The target is a nuclear transport factor 2 family protein from Paracoccaceae, and the sequence shown may be only one domain of it. The binder is a nanobody. Residues are numbered sequentially along each chain, not by an antibody scheme.

Target sequence: MQYSEVIAQMKRRADCLLRGDLDNLVKEYVFPFPVDLLSTRLVVCNPEDGRAMLDLQRKSLIERGVTTLHPEVTAIDLPRTGRLRIWVDWHEMAPTQDAVRVSSAVYYCSVHGGQLKFEMINYVRLSMPEMQPQFAALALSA

Starting binder sequence: EVQLVESGGGLVQAGGSLRLSCVASGIDFDDISMAWYRQPPGNERDWVATIGRDRKYYADSVKGRFTVSRDNAKNTLYLQMNSLEPEDTATYYCWDNDNYIWGQGTLVTVSS

Folding the sequences together gives this model.
């Protein structure tokens, strides 16, 4: 899978997130789904909790006036056949804010039928560290 | 060389029961989270059930009919399927979150 195809899929995911098309995003995850939030691992065990996590993320972005979430794919690695690791810096574009907030994540993926399926996310930099307790509450349902 | 092997699929009439097994090799079964998925003919793979350390989770379509369980001593994950319906027809896969590996699948066909 080429850089341009990965970038296009990440842009589509950002657009889906902001417009609230969460059911399609959840289908791209494989459950149980680990999310590392800096030093804390949370495990999202089912699609309903995955949707709730995405909705919290969406609502936080909208509340902060974010209108565009731009992915900068900084690296792609092929650790083994059928798997990808994807490094993404997410730039939050809000017309009402002077500074752009950035999250940095590593996505662990497989490819099925030309589509990425996300098996784990490691957030190494959070734009919204204040939301960490709310995400943790969702994962406790595990 | 981690492997997951599903078995126990077959042809069953509506209202019937089947028990699927997923035997793991090369894995430490303690404290891992595992799931069952199914892929109906011509459709995407759908989540069915998750078993974590302390809790079990089920898709709404199978709640009350399916039970996920495991035997750590035998490195085996189970799916007990009762009150089967034709829409349960699918290839069933086990998923190991810890090693990011799928089994090869076992076919379940439910006739009306």
């Amino acid at each position: 899978m080429q850089y341009s195809e990965v970038i296009a899929q990440m842009k589509r995911r950002a657009d889906c997130l902001l417009r609230g098309d969460l059911d399609n995003l959840v289908k791209e995850y494989v459950f149980p789904f680990p999310v590392d939030l800096l030093s804390t691992r949370l495990v999202v065990c089912n699609p309903e909790d995955g949707r709730a996590m995405l909705d919290l993320q969406r609502k936080s972005l909208i509340e902060r006036g974010v209108t565009t979430l731009h992915p900068e794919v900084t690296a792609i690695d092929l650790p083994r056949t059928g798997r990808l690791r994807i490094w993404v810096d997410w730039h939050e574009m809000a017309p009402t804010q002077d500074a752009v907030r950035v999250s940095s994540a590593v996505y662990y993926c497989s490819v099925h039928g030309g589509q990425l399926k996300f098996e784990m996310i490691n957030y190494v930099r959070l734009s919204m560290p204040e939301m960490q307790p709310q995400f943790a509450a969702l994962a406790l349902s595990a | 060389e981690v492997q997951l092997v599903e078995s126990g699929g077959g042809l069953v009439q509506a209202g019937g029961s089947l028990r699927l097994s997923c035997v793991a090799s090369g894995i430490d079964f303690d404290d891992i989270s595992m799931a069952w998925y199914r892929q109906p003919p011509g459709n995407e793979r759908d989540w069915v059930a998750t078993i974590g350390r302390d809790r079990k989770y089920y898709a709404d379509s199978v709640k009350g009919r399916f039970t996920v369980s495991r035997d750590n001593a035998k490195n085996t994950l189970y799916l007990q399927m009762n009150s089967l319906e034709p829409e349960d027809t699918a290839t069933y896969y086990c998923w190991d979150n810890d090693n990011y590996i799928w089994g090869q699948g076992t076919l379940v066909t439910v006739s009306s």

Every structure and every binding effect described here was computed by a model; none was measured in the laboratory.

The first candidate carried three replacements, T50V in CDR2 with N99S and Y100H in CDR3. In the reference, which at this point was the starting design, T50 lay against the target's P32 and C45, and its side chain hydrogen-bonded to the backbone of C45. N99 had no steady contact. Y100 rested on E119 and M120, while its own backbone hydrogen-bonded to R83. Predicted affinity fell sharply, and the model gave no binding pose reliable enough to read new contacts from. One plausible contributor is that valine has no hydroxyl with which to keep the bond to C45, but the three changes cannot be separated. The reference stayed as it was.

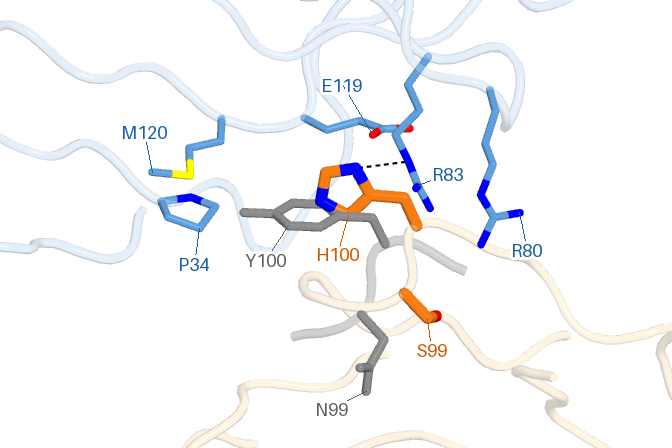
Close-up of N99S and Y100H, with the old side chains in gray, the new ones in orange and the target's residues, including R83, E119 and M120, in blue. In every panel, a dashed line is a polar contact in that particular model; a bond that most other predictions lack is treated as absent in the text.

The next candidate combined R55Y and Y57W in CDR2 with Y100V in CDR3. The R55 side chain hydrogen-bonded to the backbone of the target's S141 and touched A142. Y57 lay against C45, N46, S141 and A142, with side-chain hydrogen bonds to the backbone of the last two. Y100 had the contacts already described. Predicted affinity dropped steeply, again without a trustworthy pose. Valine offers much less surface than tyrosine for covering E119 and M120, which may have contributed, though any of the three could be to blame. The starting design remained the reference.

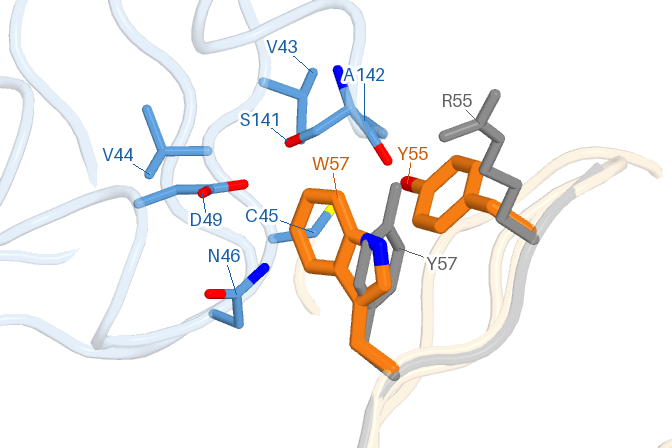
Close-up of R55Y and Y57W, laid onto the earlier design's pose, with target residues C45, N46, S141 and A142 among those drawn.

Y100N then came alone, at the CDR3 position that packed on the target's E119 and M120 and hydrogen-bonded through its backbone to R83. Even this single replacement brought a large fall in predicted affinity, and the model could not place the binder with confidence. Any residue can in principle offer its backbone, so the likelier loss is the broad tyrosine side chain, which the small, polar asparagine replaces poorly. Y100 was kept.

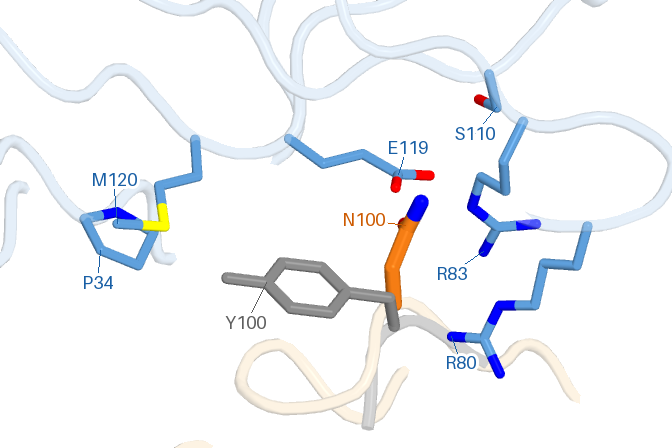
Close-up of Y100N, laid onto the earlier design's pose, with target residues R83, E119 and M120 among those drawn.

T50F was also tested by itself. T50 is the CDR2 residue that touched the target's P32 and C45 and bonded through its side chain to the C45 backbone. Predicted affinity fell sharply once more, and no dependable pose emerged. Phenylalanine is much larger than threonine and cannot make that hydrogen bond, so lost bonding, crowding or both could explain the result. T50 stayed in the reference.

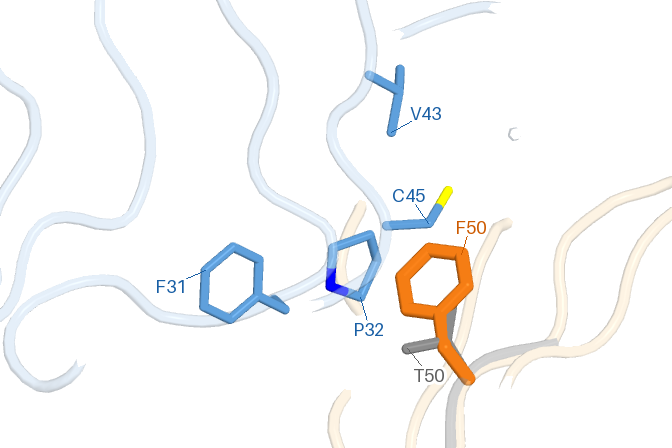
Close-up of T50F, laid onto the earlier design's pose, with target residues P32, V43 and C45 among those drawn.

Another candidate joined R55F and Y57L in CDR2 to N97Q in CDR3. R55 and Y57 both hydrogen-bonded through their side chains to the target's backbone, R55 at S141 and Y57 at S141 and A142, and both also packed nearby. N97 sat against P32 and P34. The outcome was a steep decline in predicted affinity, with the new contacts left unresolved. Neither phenylalanine nor leucine has a side chain that can hydrogen-bond, so both links to the target's final residues were probably forfeited. The share owed to N97Q is unknown. None of the three was carried forward.

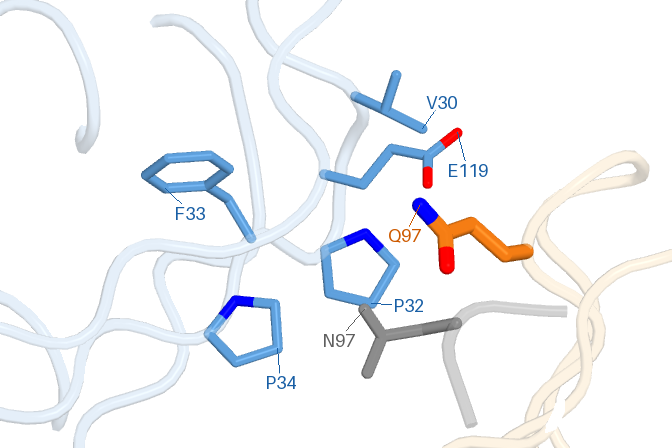
Close-up of N97Q, with target residues P32, P34 and E119 among those drawn.

N99I changed one CDR3 residue, an asparagine with no steady contact to the target. Predicted affinity rose, and N99I was carried into the reference. The new isoleucine only grazed the target's R80, so the contacts do not explain the gain. An effect on the loop itself is possible, but nothing here shows it.

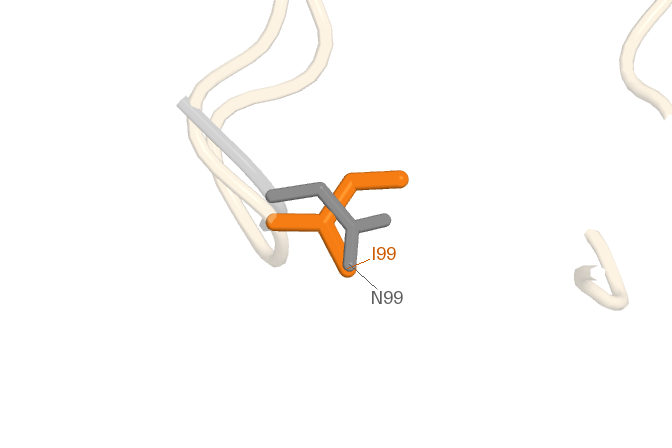
Close-up of N99I, where no target residue is close enough to be drawn.

With I99 in place, a candidate brought together T50I, R55F and Y57S, all in CDR2. T50 kept its packing on P32 and C45 and its side-chain bond to the C45 backbone. In this reference R55 only brushed L140, and Y57 packed on C45 and N46. Predicted affinity fell heavily, and the predicted placement was too uncertain to interpret. Isoleucine, like valine and phenylalanine before it, cannot hydrogen-bond to C45 through its side chain, which is one likely factor among the three changes. The reference was unchanged.

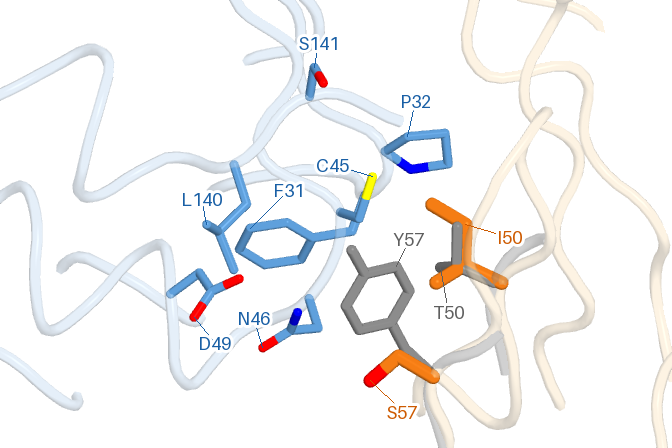
Close-up of T50I and Y57S, laid onto the earlier design's pose, with target residues P32, C45, N46 and L140 among those drawn.

G52M and R53Y in CDR2 were next paired with N97T in CDR3. G52 had no steady contact, R53 just grazed the target's A142, and N97 packed on P32. Predicted affinity rose, and all three replacements joined the reference. M52 now covered V43, C45, L140 and A142, the Y53 side chain hydrogen-bonded to the backbone of S141, and T97 touched both P32 and P34. Elsewhere, the binder's Y37 packed on V30. Methionine's long, flexible, hydrophobic side chain suits a largely nonpolar patch, although the gain belongs to the set and cannot be assigned to M52 alone.

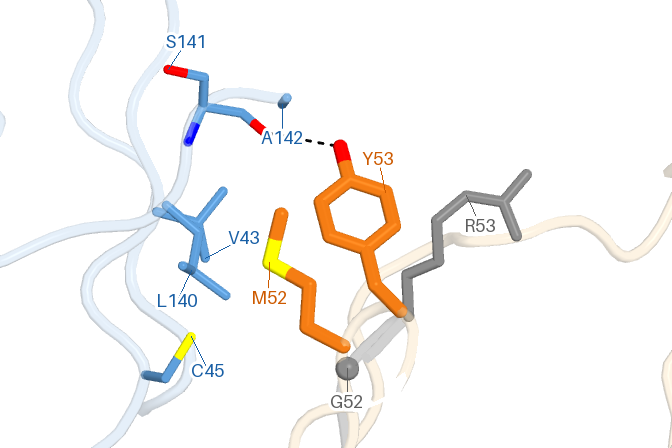
Close-up of G52M and R53Y, with target residues V43, C45, L140, S141 and A142.

The following candidate held S33L in CDR1 with T97I and Y100Q in CDR3. S33 packed on the target's P32, T97 on P32 and P34, and Y100 on E119 and M120. Predicted affinity fell sharply. L33 still met P32, but I97 and Q100 made no steady contact, and the whole pose shifted, costing Y37 its packing on V30 and M52 its packing on V43. Glutamine lacks the aromatic ring that had lain on E119 and M120, a probable part of the loss. All three edits were dropped.

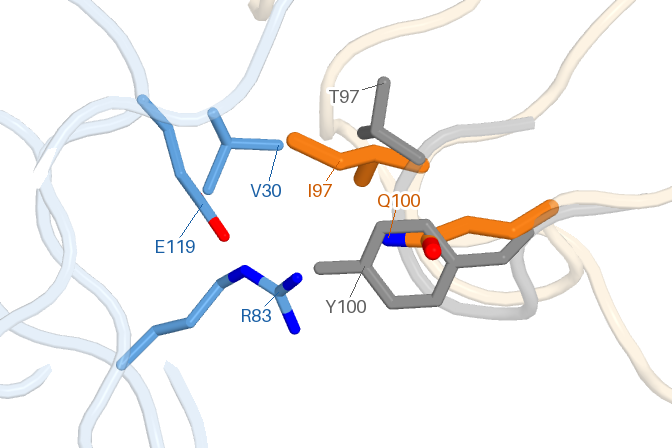
Close-up of T97I and Y100Q, with the old binder laid onto the new pose and target residues V30, R83 and E119.

Y53D was a single replacement in CDR2, where the Y53 side chain hydrogen-bonded to the backbone of the target's S141. Predicted affinity fell, though less severely than in many of the earlier failures. D53 made no steady contact. The missing bond to S141 is the simplest explanation, as aspartate is too short to reach as far as tyrosine. Y53 stayed.

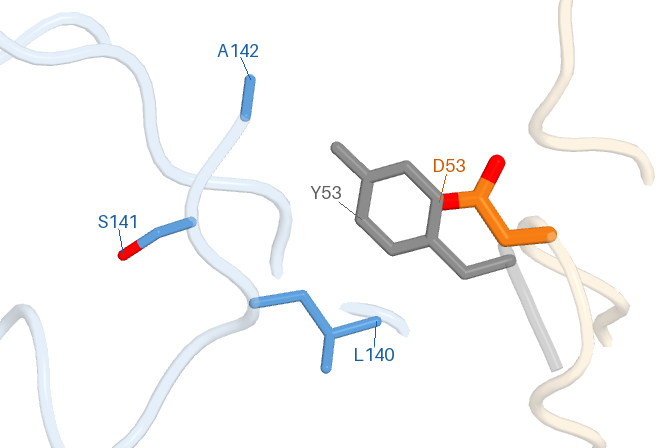
Close-up of Y53D, with target residues L140, S141 and A142.

S33V and A35I in CDR1 were then combined with Y57D in CDR2. S33 packed on the target's P32, A35 lightly touched F31 and P32, and Y57 lay on C45 and N46. The result was a large drop in predicted affinity and no pose to rely on. A small, charged aspartate is a poor substitute for tyrosine's broad packing surface, but the two CDR1 changes may have mattered as much. The reference did not move.

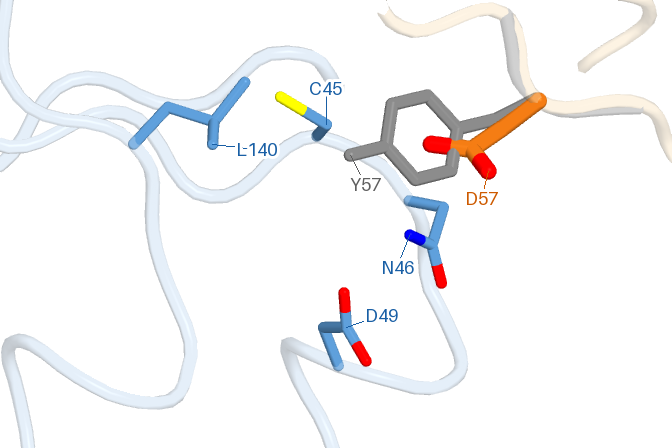
Close-up of Y57D, laid onto the earlier design's pose, with target residues C45, N46, D49 and L140.

Valine entered at three positions in the next candidate: S33V in CDR1, with T50V and R55V in CDR2. S33 packed on P32, T50 packed on P32 and C45 and bonded to the C45 backbone, and R55 packed on L140. Predicted affinity again fell far, and the model found no convincing arrangement. The loss of threonine's hydroxyl opposite C45 is again a reasonable suspect, but not an isolated one. The older residues were retained.

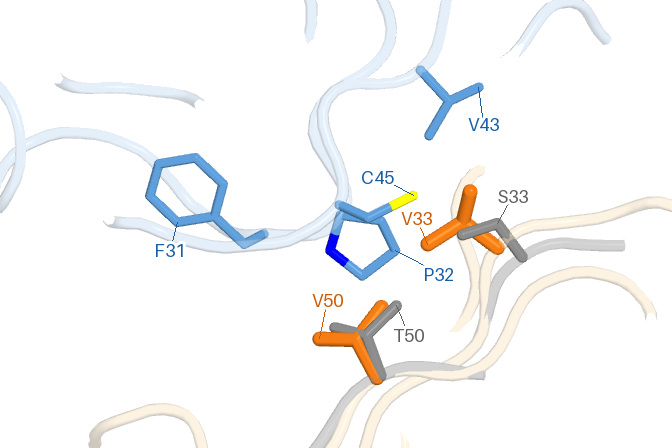
Close-up of S33V and T50V, laid onto the earlier design's pose, with target residues F31, P32, V43 and C45.

M52F, Y53N and R55G altered three neighbors in CDR2. M52 covered the target's V43, C45, L140 and A142, the Y53 side chain hydrogen-bonded to the S141 backbone, and R55 packed on L140. Predicted affinity fell. F52 kept V43 and C45 but let go of L140 and A142, while N53 and G55 had no steady contacts. Shorter side chains at 53 and 55 probably left the target's last residues less well covered. The reference kept M52, Y53 and R55.

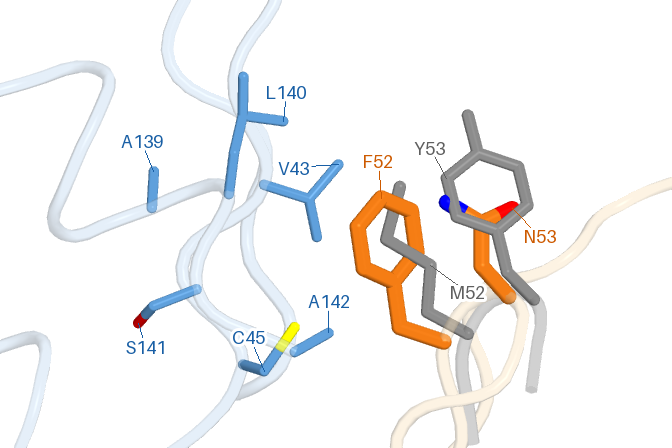
Close-up of M52F and Y53N, with target residues V43, C45, L140, S141 and A142 among those drawn.

Next came Y53R and K56T in CDR2 with Y100R in CDR3. Y53 made its side-chain bond to the S141 backbone, K56 touched nothing steadily, and Y100 packed on E119 and M120. Predicted affinity rose, and all three were carried forward, which returned position 53 to its original arginine. R53 kept the bond to S141, and T56 remained without contact. R100 packed on the target's R83, Y108 and E119, formed a salt bridge with E119, and hydrogen-bonded to R83 through its backbone. Attraction to the negative E119 probably outweighed having a like charge near R83, though this candidate alone could not prove which edit helped.

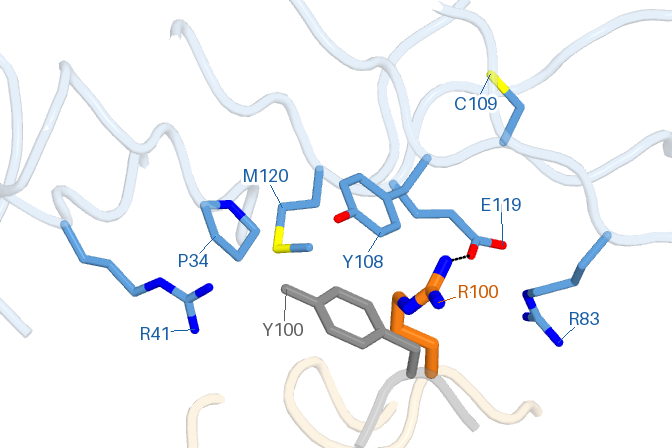
Close-up of Y100R, with target residues R83, Y108, E119 and M120 among those drawn.

M52I and Y57F in CDR2 were tried with R100D in CDR3. M52 lay on the target's V43, C45 and L140, Y57 on C45 and N46, and R100 had the salt bridge and packing just described. Predicted affinity fell sharply, with no settled pose. D100 would have exchanged an attraction to E119 for a repulsion, the most evident chemical problem, though the two CDR2 edits remain possible contributors. R100 and its companions were retained.

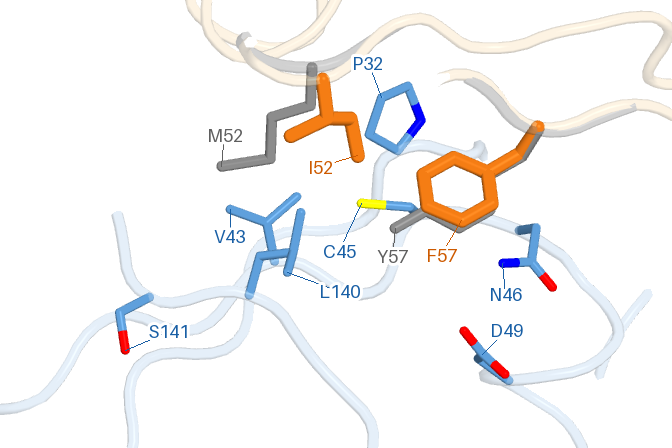
Close-up of M52I and Y57F, laid onto the earlier design's pose, with target residues V43, C45, N46 and L140 among those drawn.

R100Y reversed a single edit, taking away the arginine that bridged to E119 and packed on R83, Y108 and E119. Predicted affinity fell steeply. Y100 packed on E119 and M120, and its backbone hydrogen-bonded to R80 and R83, yet the salt bridge was gone. So was another one, between the binder's framework residue E44 and the target's K117. With nothing else altered, this test ties a large predicted benefit to R100 in this background, most likely through its charge. The arginine stayed.

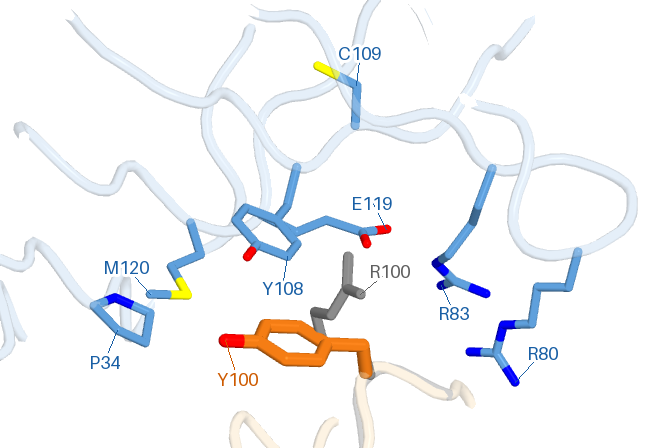
Close-up of R100Y, with target residues R80, R83, Y108, E119 and M120 among those drawn.

R55A, also alone, shortened the CDR2 arginine that packed on the target's L140. Predicted affinity fell. A55 made no steady contact, M52 lost its packing on L140, and R53 lost its bond to the S141 backbone. The long arginine probably helps hold this edge of the interface together, since its neighbors lost contacts too. R55 was kept.

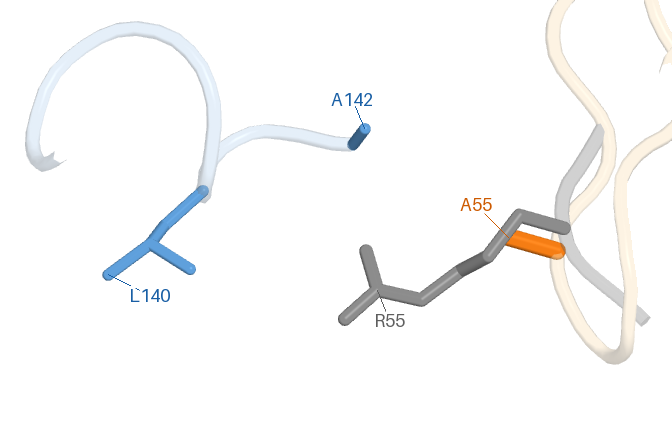
Close-up of R55A, with target residues L140 and A142.

One further candidate carried T50S, R53K and Y57I, all in CDR2. T50 touched P32 and C45 and bonded to the C45 backbone, the R53 side chain bonded to the S141 backbone, and Y57 packed on C45 and N46. Predicted affinity fell. S50 kept the bond but lost its packing on C45, I57 still packed on C45 and N46, and K53 made no steady contact. Lysine preserves arginine's positive charge, so charge alone appears not to secure the contact at S141. The reference was left in place.

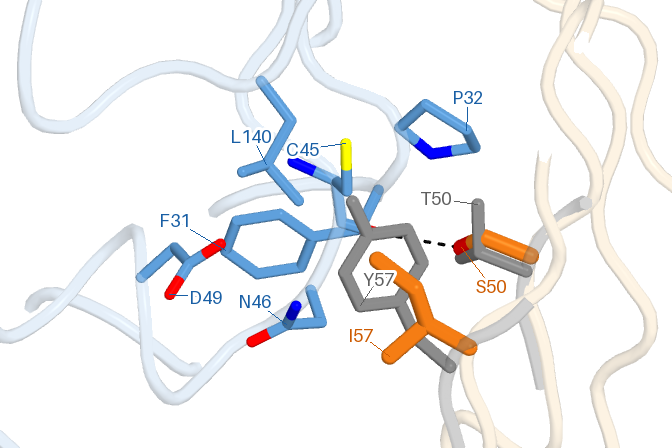
Close-up of T50S and Y57I, with target residues P32, C45, N46 and L140 among those drawn.

The best design was therefore the one that first brought in R100. It differs from the start by G52M, K56T, N97T, N99I and Y100R, and its predicted affinity is far higher than the starting design's.

Final binder sequence: EVQLVESGGGLVQAGGSLRLSCVASGIDFDDISMAWYRQPPGNERDWVATIMRDRTYYADSVKGRFTVSRDNAKNTLYLQMNSLEPEDTATYYCWDTDIRIWGQGTLVTVSS

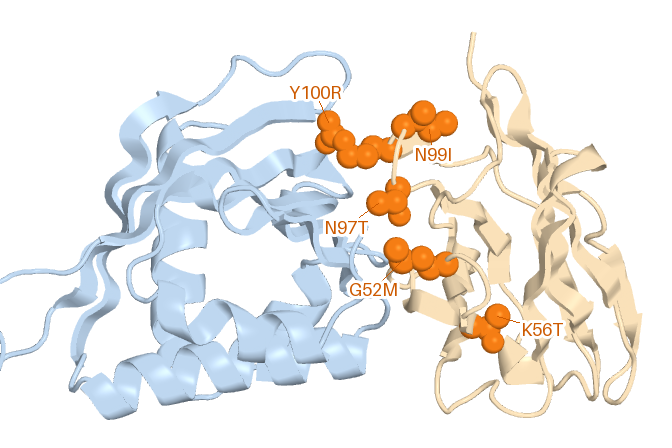
The whole final complex, with the target in pale blue, the binder in pale orange and the side chains that differ from the start as orange spheres.

What the predictions favor is a binder that meets this target in three places. At the target's E119, position 100 calls for a long, positively charged side chain. Arginine was clearly better than tyrosine when only that residue changed, and asparagine failed alone against the original tyrosine. Histidine, valine, glutamine and aspartate also appeared in failed candidates, though always in company.

Around P32 and C45, position 50 favors threonine, which is small and carries a hydroxyl for the C45 backbone. Phenylalanine failed there by itself. Valine and isoleucine failed only in combinations, as did serine, which kept the bond but packed less. Nearby, Y57 covers C45 and N46. No replacement for it succeeded, but none was tested alone.

Along V43, L140 and S141, the predictions favor a flexible hydrophobic residue at 52, a side chain at 53 that reaches the S141 backbone, and a long arginine at 55. Methionine at 52 arrived with other edits, so its own share is unproven. Tyrosine and arginine both made the contact from 53, whereas aspartate, asparagine and lysine did not. Trimming R55 to alanine was harmful even alone.

In CDR3, threonine at 97 fits beside P32 and P34, though its separate value is unknown, and isoleucine at 99 helped by itself for reasons the contacts do not reveal. The framework residues Y37, E44, W47 and W102, along with W95 in CDR3, also touch the target but were never varied. The main things to avoid are losing the positive charge opposite E119, putting a bulky side chain at 50, and shortening the CDR2 residues that reach L140 and S141.